The target was a putative addiction module antidote protein from Deinococcus.

Target sequence (residues named without a prefix): MRTYRKFQDALIDELRADPEQAFAYLQVALEEFDQDGDLQHLMLAVRNVAEARGGVPELARQVGIGKTSLYKALSEDGNPTLSTISAVLHGLGYRLALAPAQPRAAS

Starting antibody Fv (heavy chain H: and light chain L:, each numbered sequentially): VH: QVQLVQSGAEVKKPGSSVKVSCKASGYTFTVRLIHWVRQAPGQGLEWIGVIAPSNGVAAYNQKFKGRATITADKSTSTAYMELSSLRSEDTAVYYCARSSRMLYFGDYNLDVWGQGTLVTVSS VL: QIQLTQSPSSLSASVGDRVTITCSASSSNKYLYWYQQKPGKAPKAWIYKASNLQSGVPSRFSGSGSGTDYTLTISSLQPEDFATYYCQQHYNPYLTFGGGTKVEIK

Predicted complex (target, then binder):
Amino acid sequence: MRTYRKFQDALIDELRADPEQAFAYLQVALEEFDQDGDLQHLMLAVRNVAEARGGVPELARQVGIGKTSLYKALSEDGNPTLSTISAVLHGLGYRLALAPAQPRAAS
Amino acid sequence: QVQLVQSGAEVKKPGSSVKVSCKASGYTFTVRLIHWVRQAPGQGLEWIGVIAPSNGVAAYNQKFKGRATITADKSTSTAYMELSSLRSEDTAVYYCARSSRMLYFGDYNLDVWGQGTLVTVSS
Amino acid sequence: QIQLTQSPSSLSASVGDRVTITCSASSSNKYLYWYQQKPGKAPKAWIYKASNLQSGVPSRFSGSGSGTDYTLTISSLQPEDFATYYCQQHYNPYLTFGGGTKVEIK
């Protein structure tokens, strides 16, 4: 438990101190989601940014979603709707956008 | 291409220490965890510990607490595992491997492994 | 804190056989992962989240299970499938491996 909290606290501090890093962190999570379809992984990344930006309870109030429902949506058991994802991202200062798909380059 | 390249084989005497290196390439070193796993001859895989290279936070299997030290150097994209007070039962192939994800919460596996470093402890 | 028990520890089989390997976790928690290891080589990620094949893994492999009980199945064993298979779970930030199952030629 204390070891887990050290990892968590260090990550949240990094994301809080550097908004550009918080955005880059979400971009890495999106790339991973694009590769394997793991929505729960993406939602946990969103949760970490929410914790860095004032916490999940405050985000829930800002976007008009029940606190319990938001915690579930942002958990490894979560399967939120697109509407919920959009509302959460707007509450964090982001918006959904499209980019053209590109073939994966050989490494 | 994503690669982890480890330092070469070592022969050590009991009571000494070994430090194995693991150089990462083909991805941003700080976005994934690095794990260390060993395998004694004819035996299974044994987890040693993990490091978050971005901030240096590490965790260890209780069996190795006090003997293992895992570190990372961001400037060279290299992780290290040092094992002290070596005994003959520490003879094993030591692997580094990276997490398939950048997270402290979620499930992941180890998607890329180093080639392994044989450490032989004998008098 | 999770213990993983693999069964059997070894088995002998012929090319074309159906092979089933089990992994039992001491508690119901996270997804289970599988690795293949050939002698002298590092393990390779094989199956993720219990049932999803890693890229390049032949379709004769399948994984199933949830909770505490998981299986890896090879529908028709091929010569290149003779290897040791390990299951893995994590208990963040810790990892645990099963003891391995060696699949040998009969």

Every structure and outcome here came from a computed view of the interface, and none from a laboratory measurement.

## Round 1: H:R32H

Following H:R32H, the binder was predicted to bind about as strongly as before. H:Arg32, in CDR-H1, had formed a salt bridge with Glu32 of the target, whereas the shorter, mostly neutral histidine found no lasting partner. The pose shifted, bringing H:Val31 against Gln21, H:Val50 against Phe7 and H:Ser54 against Glu14, which may have offset the loss. The starting sequence remained the working design.

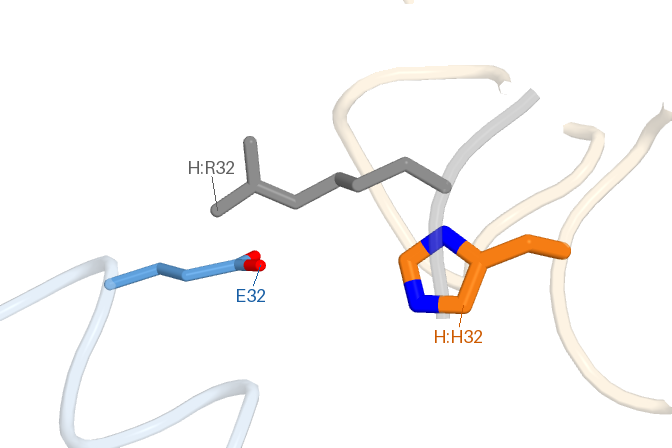
H:R32H is shown with Glu32, with the old side chain in gray, the new one in orange and the target residue in blue. Dashes in these pictures mark polar contacts in a single prediction; the description keeps to bonds found in a majority of the models.

## Round 2: L:K30D

With L:K30D, predicted binding went down. L:Lys30, in CDR-L1, had rested against Glu76 and formed a salt bridge with it, and the variant could not be placed reliably on the target. Aspartate reversed the charge, so an attraction presumably became a repulsion. The lysine was kept.

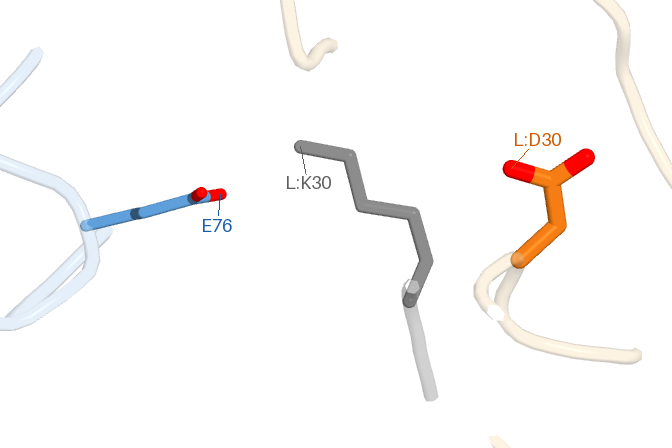
L:K30D is shown with Glu76 of the target.

## Round 3: H:R32N

H:R32N left the modelled hold on the target about as it was. Asparagine lost the bridge to Glu32 and made no steady contact of its own, and the binder again moved. H:Val50 reached Phe7, L:Tyr31 hydrogen-bonded to Asp38, and L:Lys49 took over from H:Arg101 in pairing with Asp36. Meanwhile, H:Tyr104 left Phe7 and L:Tyr94 lost its hydrogen bond to Thr3.

Both substitutions at this position suggested that the interface could rearrange to do without the Glu32 bridge. Neither was carried forward.

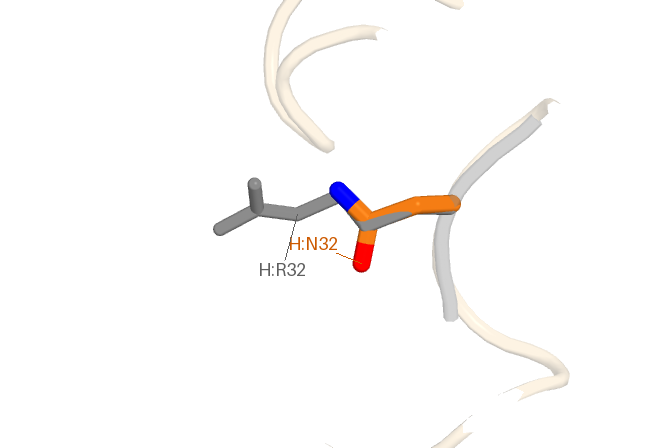
H:R32N is shown with the old binder laid onto the new pose and no target residue near enough to draw.

## Round 4: H:A59L

Computed affinity following H:A59L turned out lower. The methyl group of H:Ala59, in CDR-H2, had sat against the ring of Phe7, and with leucine no dependable pose emerged. Both side chains are nonpolar, so size was the likelier problem: a hydrophobic contact gains from extra carbon only where there is room. Alanine stayed.

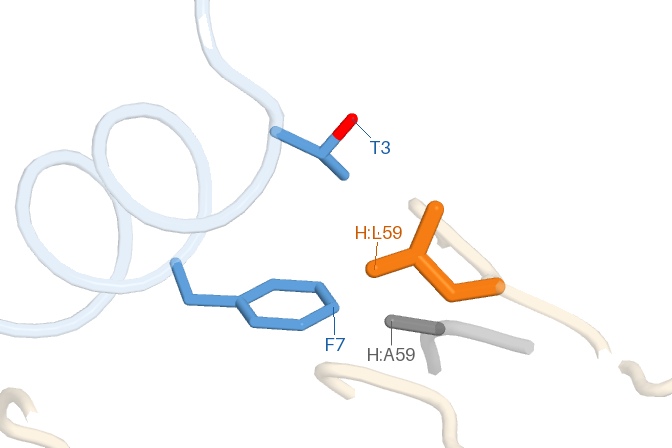
H:A59L is shown with target residues Thr3 and Phe7.

## Round 5: L:Y48H

After L:Y48H, the binder was expected to bind about as well as the working design. Neither tyrosine nor histidine at this framework position touched the target consistently. Elsewhere, H:Ser54 came to lie against Glu14 and H:Arg101 against Glu32, but these added contacts brought no clear benefit, and the mutation was set aside.

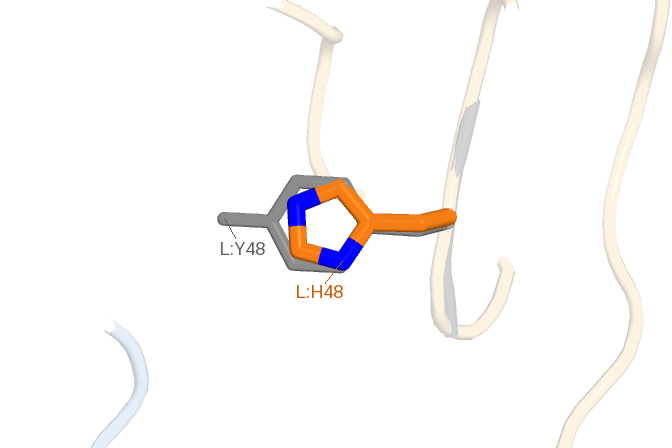
L:Y48H is shown with the old binder laid onto the new pose, without any target residue in drawing range.

## Round 6: H:A59V

With H:A59V, modelled binding fell. Where alanine had fitted against Phe7, valine left the complex without a well-defined arrangement. Valine is smaller than leucine but branches right beside the backbone, and the two results together suggested space for little more than a methyl group. The working design was unchanged.

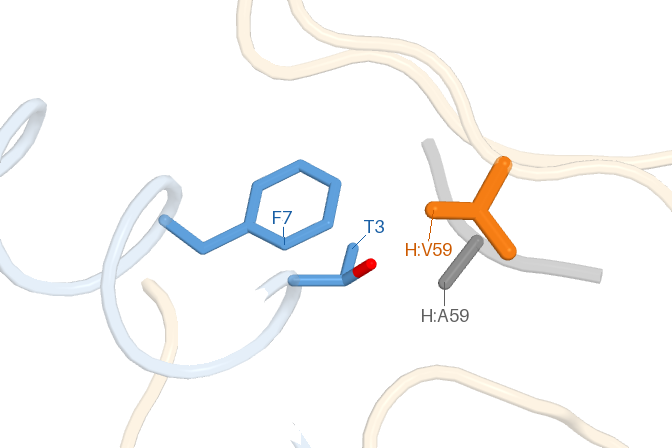
H:A59V is shown with Thr3 and Phe7 of the target.

## Round 7: L:Y48N

L:Y48N probably left the predicted hold looser. The framework tyrosine had no regular target contact to lose, yet the variant's placement became uncertain, so the contacts did not explain the result. Since histidine had been tolerated, an aromatic ring here may have helped support the neighbouring loops. Tyrosine was retained.

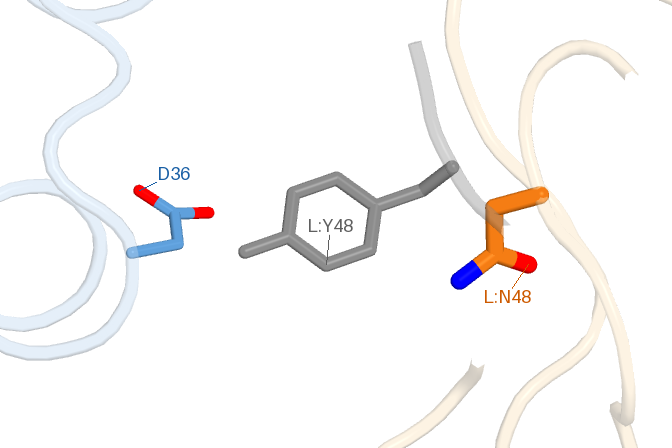
L:Y48N is shown with target residue Asp36.

## Round 8: L:P93K

Predicted affinity following L:P93K came out lower. L:Pro93, in CDR-L3, had nestled against Thr3, Tyr4 and Phe7 on the target's first helix, while the lysine variant had no trustworthy pose. A charged amino group is costly to take out of water, and this largely aromatic patch probably offered too little in return. The mutation was dropped.

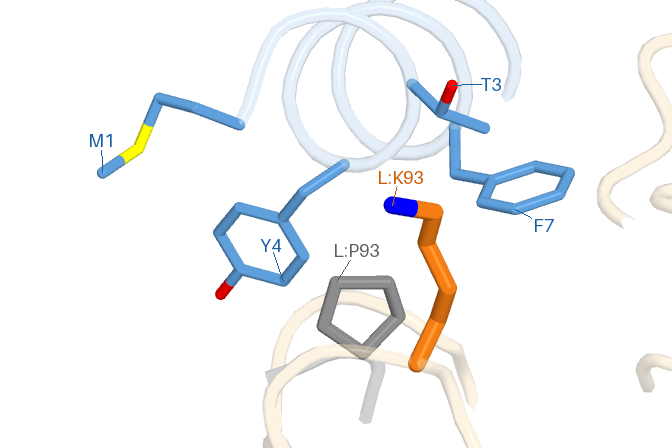
L:P93K is shown with target residues Met1, Thr3, Tyr4 and Phe7.

## Round 9: L:Y94H

Following L:Y94H, the binder was computed to bind more weakly. L:Tyr94, also in CDR-L3, had hydrogen-bonded to Thr3, and with histidine the binding geometry was unresolved. Histidine can form hydrogen bonds too, but its different reach may have disturbed a contact on which this version of the interface relied. Tyrosine stayed.

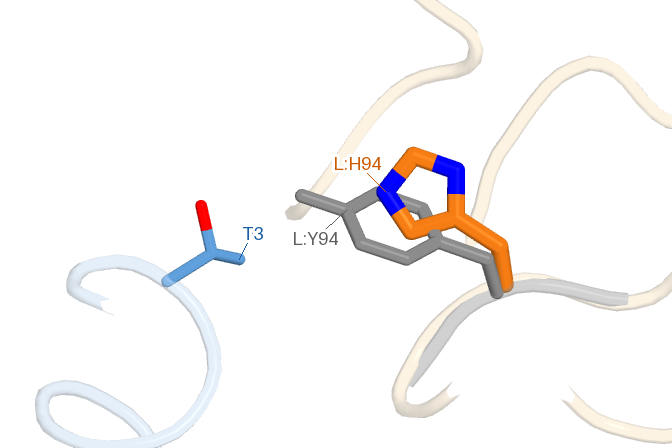
L:Y94H is shown with Thr3 of the target, the variant laid onto the earlier design's pose.

## Round 10: H:Y104H

With H:Y104H, predicted binding stayed roughly level. H:Tyr104, in CDR-H3, had packed against Phe7 and Leu11, whereas histidine only grazed Leu11, Tyr25, His41, Leu44 and Asn48. That a smaller, more polar ring did about as well suggested that the tyrosine's packing was not essential. The mutation was not adopted.

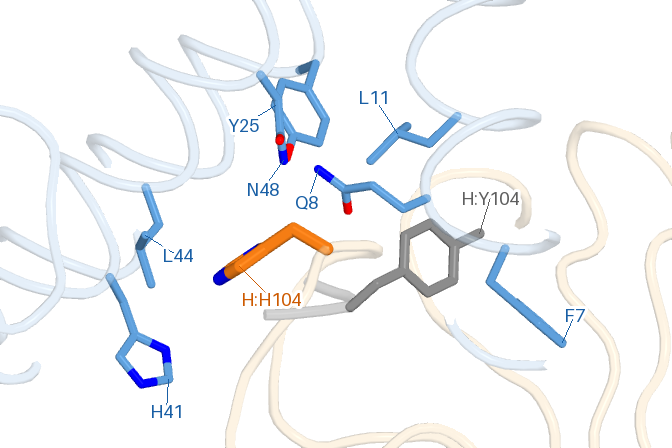
H:Y104H is shown with target residues Phe7, Gln8, Leu11, Tyr25, His41, Leu44 and Asn48.

## Round 11: L:Y94R

L:Y94R left the computed hold looser than that of the working design. Tyrosine's hydrogen bond to Thr3 gave way to a complex with no reliable orientation. Arginine has length and hydrogen-bond donors, but it is charged and flexible, and like histidine it apparently could not stand in for tyrosine in this setting. It was not kept.

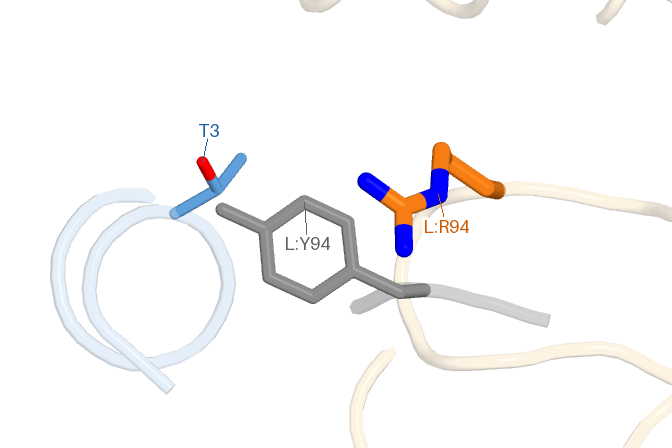
L:Y94R is shown with target residue Thr3.

## Round 12: L:P93M

Predicted affinity following L:P93M turned out far higher. Methionine touched the same residues as proline had: Thr3, Tyr4 and Phe7. Its flexible, uncharged side chain suits aromatic rings and plausibly filled this patch better. Lysine had done poorly, so simply lengthening the side chain or freeing the backbone from proline was unlikely to be enough.

The heavy chain adjusted too. H:Leu103 gained a backbone hydrogen bond to Tyr25, H:Tyr104 moved from Phe7 to His41 and Leu44, and H:Asn55 came away from Ala10. This variant became the working design.

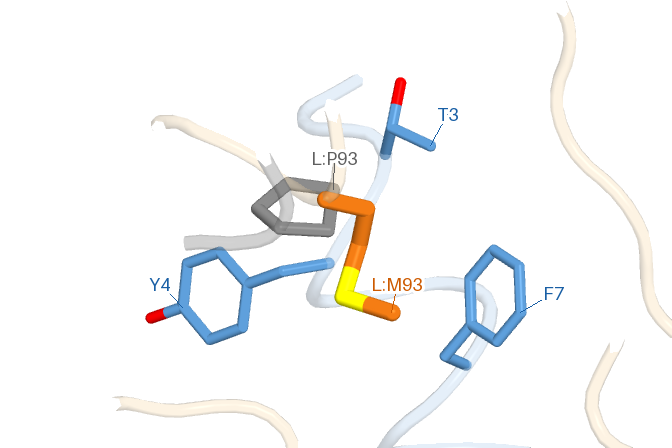
L:P93M is shown with Thr3, Tyr4 and Phe7 of the target.

## Round 13: H:V57W

After H:V57W, the binder was predicted to bind far more weakly than the new working design. H:Val57, in CDR-H2, had lain against Lys6 and Phe7, and with tryptophan no convincing complex was found. The bulky indole probably could not fit so close to the helix, much as larger residues had seemed crowded at nearby H:Ala59. Valine was kept.

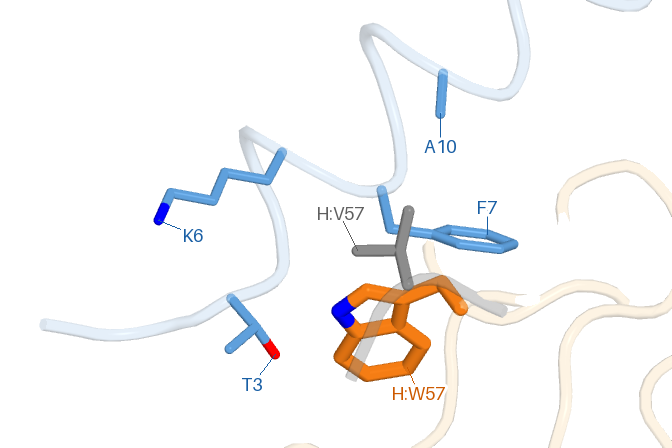
H:V57W is shown with target residues Thr3, Lys6, Phe7 and Ala10.

## Round 14: L:Y94R

With L:Y94R, now made alongside L:Met93, modelled binding stayed about the same. Tyrosine had both hydrogen-bonded to Thr3 and packed against it, while arginine merely brushed it. The same mutation had been harmful in round 11, so methionine next door may have anchored CDR-L3 well enough to make the tyrosine less important. With nothing gained, the working design kept L:Tyr94.

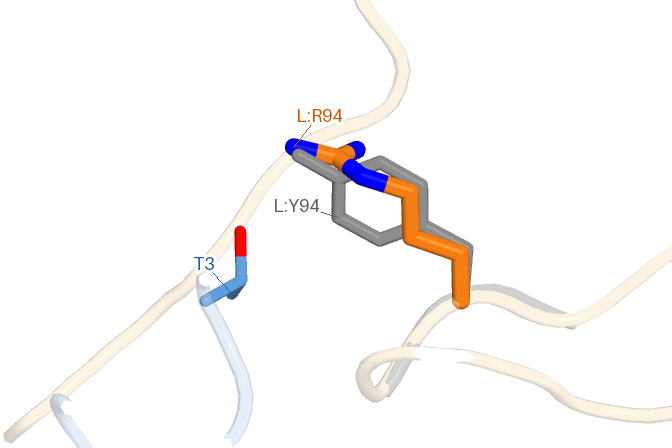
L:Y94R is shown with Thr3 of the target.

## Round 15: H:F105T

H:F105T left the expected hold much as it was. In the working design, H:Phe105 of CDR-H3 had covered Phe7, Gln8 and Leu11. Threonine lay against His41 and Ala45 instead, hydrogen-bonding to His41 through both backbone and side chain.

H:Tyr104 left His41 and Leu44 and occupied the patch that phenylalanine had vacated. One aromatic ring thus appeared to substitute for its neighbour, which could explain the even result. The mutation was not carried forward.

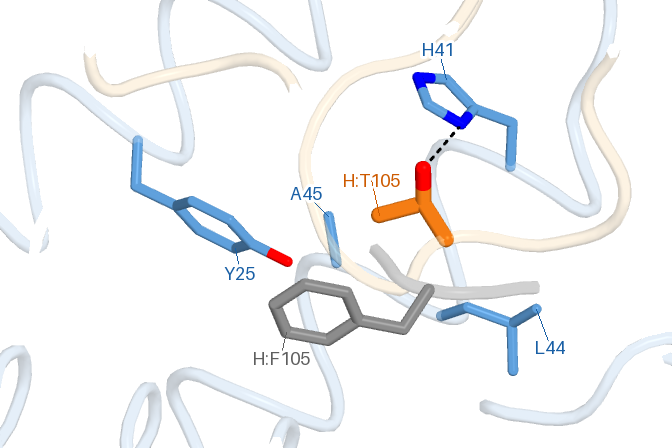
H:F105T is shown with target residues Tyr25, His41, Leu44 and Ala45, the old binder laid onto the new pose.

## Round 16: H:S54I

Computed affinity following H:S54I proved higher. H:Ser54, in CDR-H2, had hydrogen-bonded to Glu14, while isoleucine packed against Leu11, Glu14 and Gln21. A surface hydrogen bond competes with water, and covering leucine and the carbon stems of polar side chains was probably worth more.

H:Thr28 and H:Val31 also gained contact with Val28, H:Asn55 traded its Glu14 contacts for a hydrogen bond to the backbone of Ala10, and H:Leu103 left Leu11. H:S54I joined L:P93M in the working design.

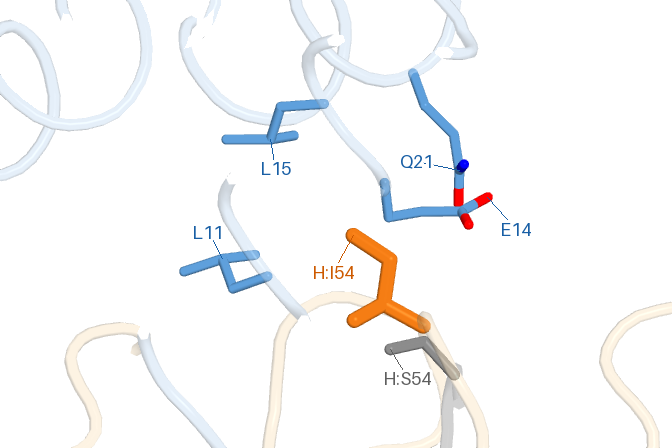
H:S54I is shown with Leu11, Glu14, Leu15 and Gln21 of the target.

## Round 17: L:M93P

Following the reversion L:M93P, the binder was expected to bind far more weakly. Methionine had spanned Thr3, Tyr4 and Phe7, but the restored proline reached only Thr3. Although L:Asn92 picked up Tyr4, H:Val50 lost Phe7 and H:Leu103 lost His41 and Leu44. Methionine therefore still mattered with H:Ile54 present, perhaps by helping to seat both chains, and it was retained.

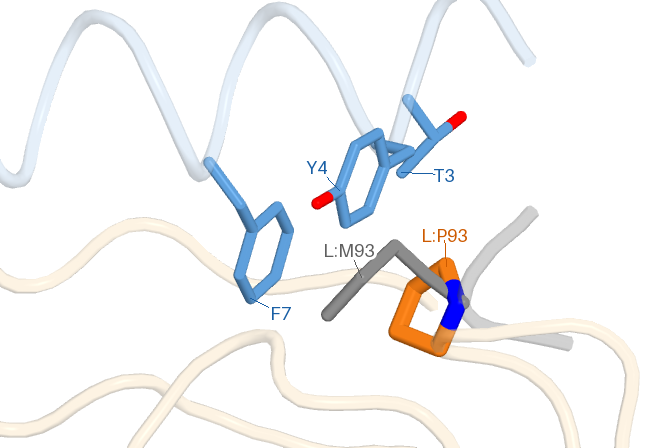
L:M93P is shown with target residues Thr3, Tyr4 and Phe7.

## Round 18: H:A52M

With H:A52M, predicted binding dropped. H:Ala52, in CDR-H2, had touched Phe7, and methionine extended onward to Ala10 and Leu11. However, H:Asn55 no longer packed against Ala10, and H:Leu103 gave up His41 and Leu44 for Leu11 and a backbone hydrogen bond to Tyr25. The longer side chain seemed to win its own contacts at the expense of the overall fit, and alanine stayed.

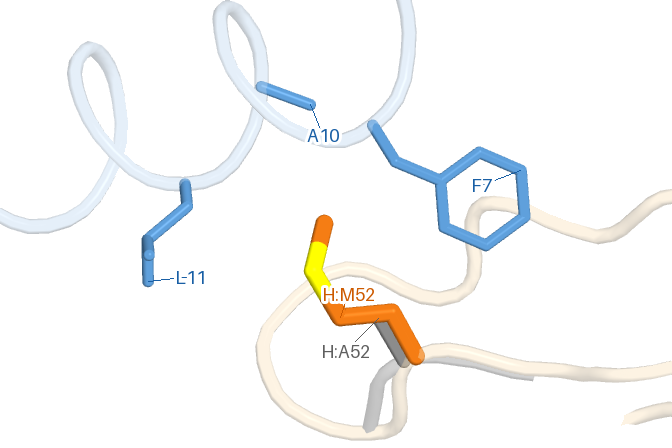
H:A52M is shown with Phe7, Ala10 and Leu11 of the target.

## The final design and the target's preferences

The best design carried L:P93M and H:S54I. It had a confidently modelled interface and was predicted to bind far better than the start.

Final sequence: VH: QVQLVQSGAEVKKPGSSVKVSCKASGYTFTVRLIHWVRQAPGQGLEWIGVIAPINGVAAYNQKFKGRATITADKSTSTAYMELSSLRSEDTAVYYCARSSRMLYFGDYNLDVWGQGTLVTVSS VL: QIQLTQSPSSLSASVGDRVTITCSASSSNKYLYWYQQKPGKAPKAWIYKASNLQSGVPSRFSGSGSGTDYTLTISSLQPEDFATYYCQQHYNMYLTFGGGTKVEIK

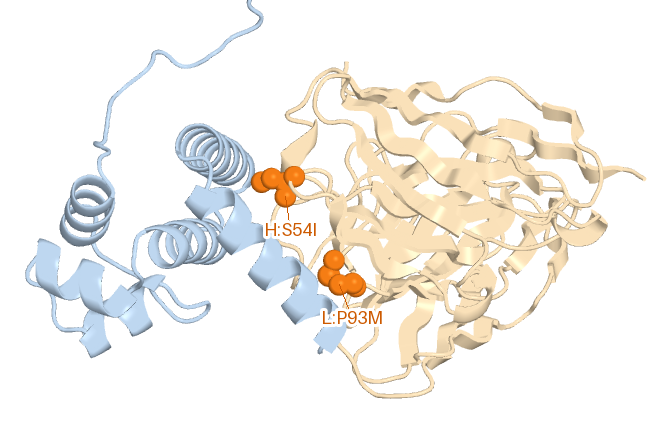
The whole final complex is shown with the target in pale blue, the binder in pale orange and the side chains changed from the start as orange spheres.

The predictions favored a close nonpolar fit along the target's first helix, centred on Phe7. The largest gain came from flexible, uncharged L:Met93 against Thr3, Tyr4 and Phe7, and a further one from hydrophobic H:Ile54 against Leu11, Glu14 and Gln21. Around Phe7, where H:Leu33 and H:Val50 also lay, they favored keeping H:Ala52, H:Val57 and H:Ala59 small, since every enlargement tried at those positions fared worse.

CDR-H3 extended the nonpolar surface, with H:Met102 on Tyr25, Val28 and Ala29, and H:Leu103 on His41, Leu44 and Ala45, while H:Arg101 paired with Asp36 and Asp38. None of these was mutated, so their roles rested on the modelled contacts alone. H:Arg32, H:Tyr104 and H:Phe105 each tolerated the replacements tried, without improvement.

Besides crowding Phe7, the predictions argued against lysine or proline in place of L:Met93, a negative charge in place of L:Lys30, and probably asparagine in place of L:Tyr48. L:Tyr94 remained the safer partner for Thr3, as arginine was tolerated there only once the neighbouring methionine was in place.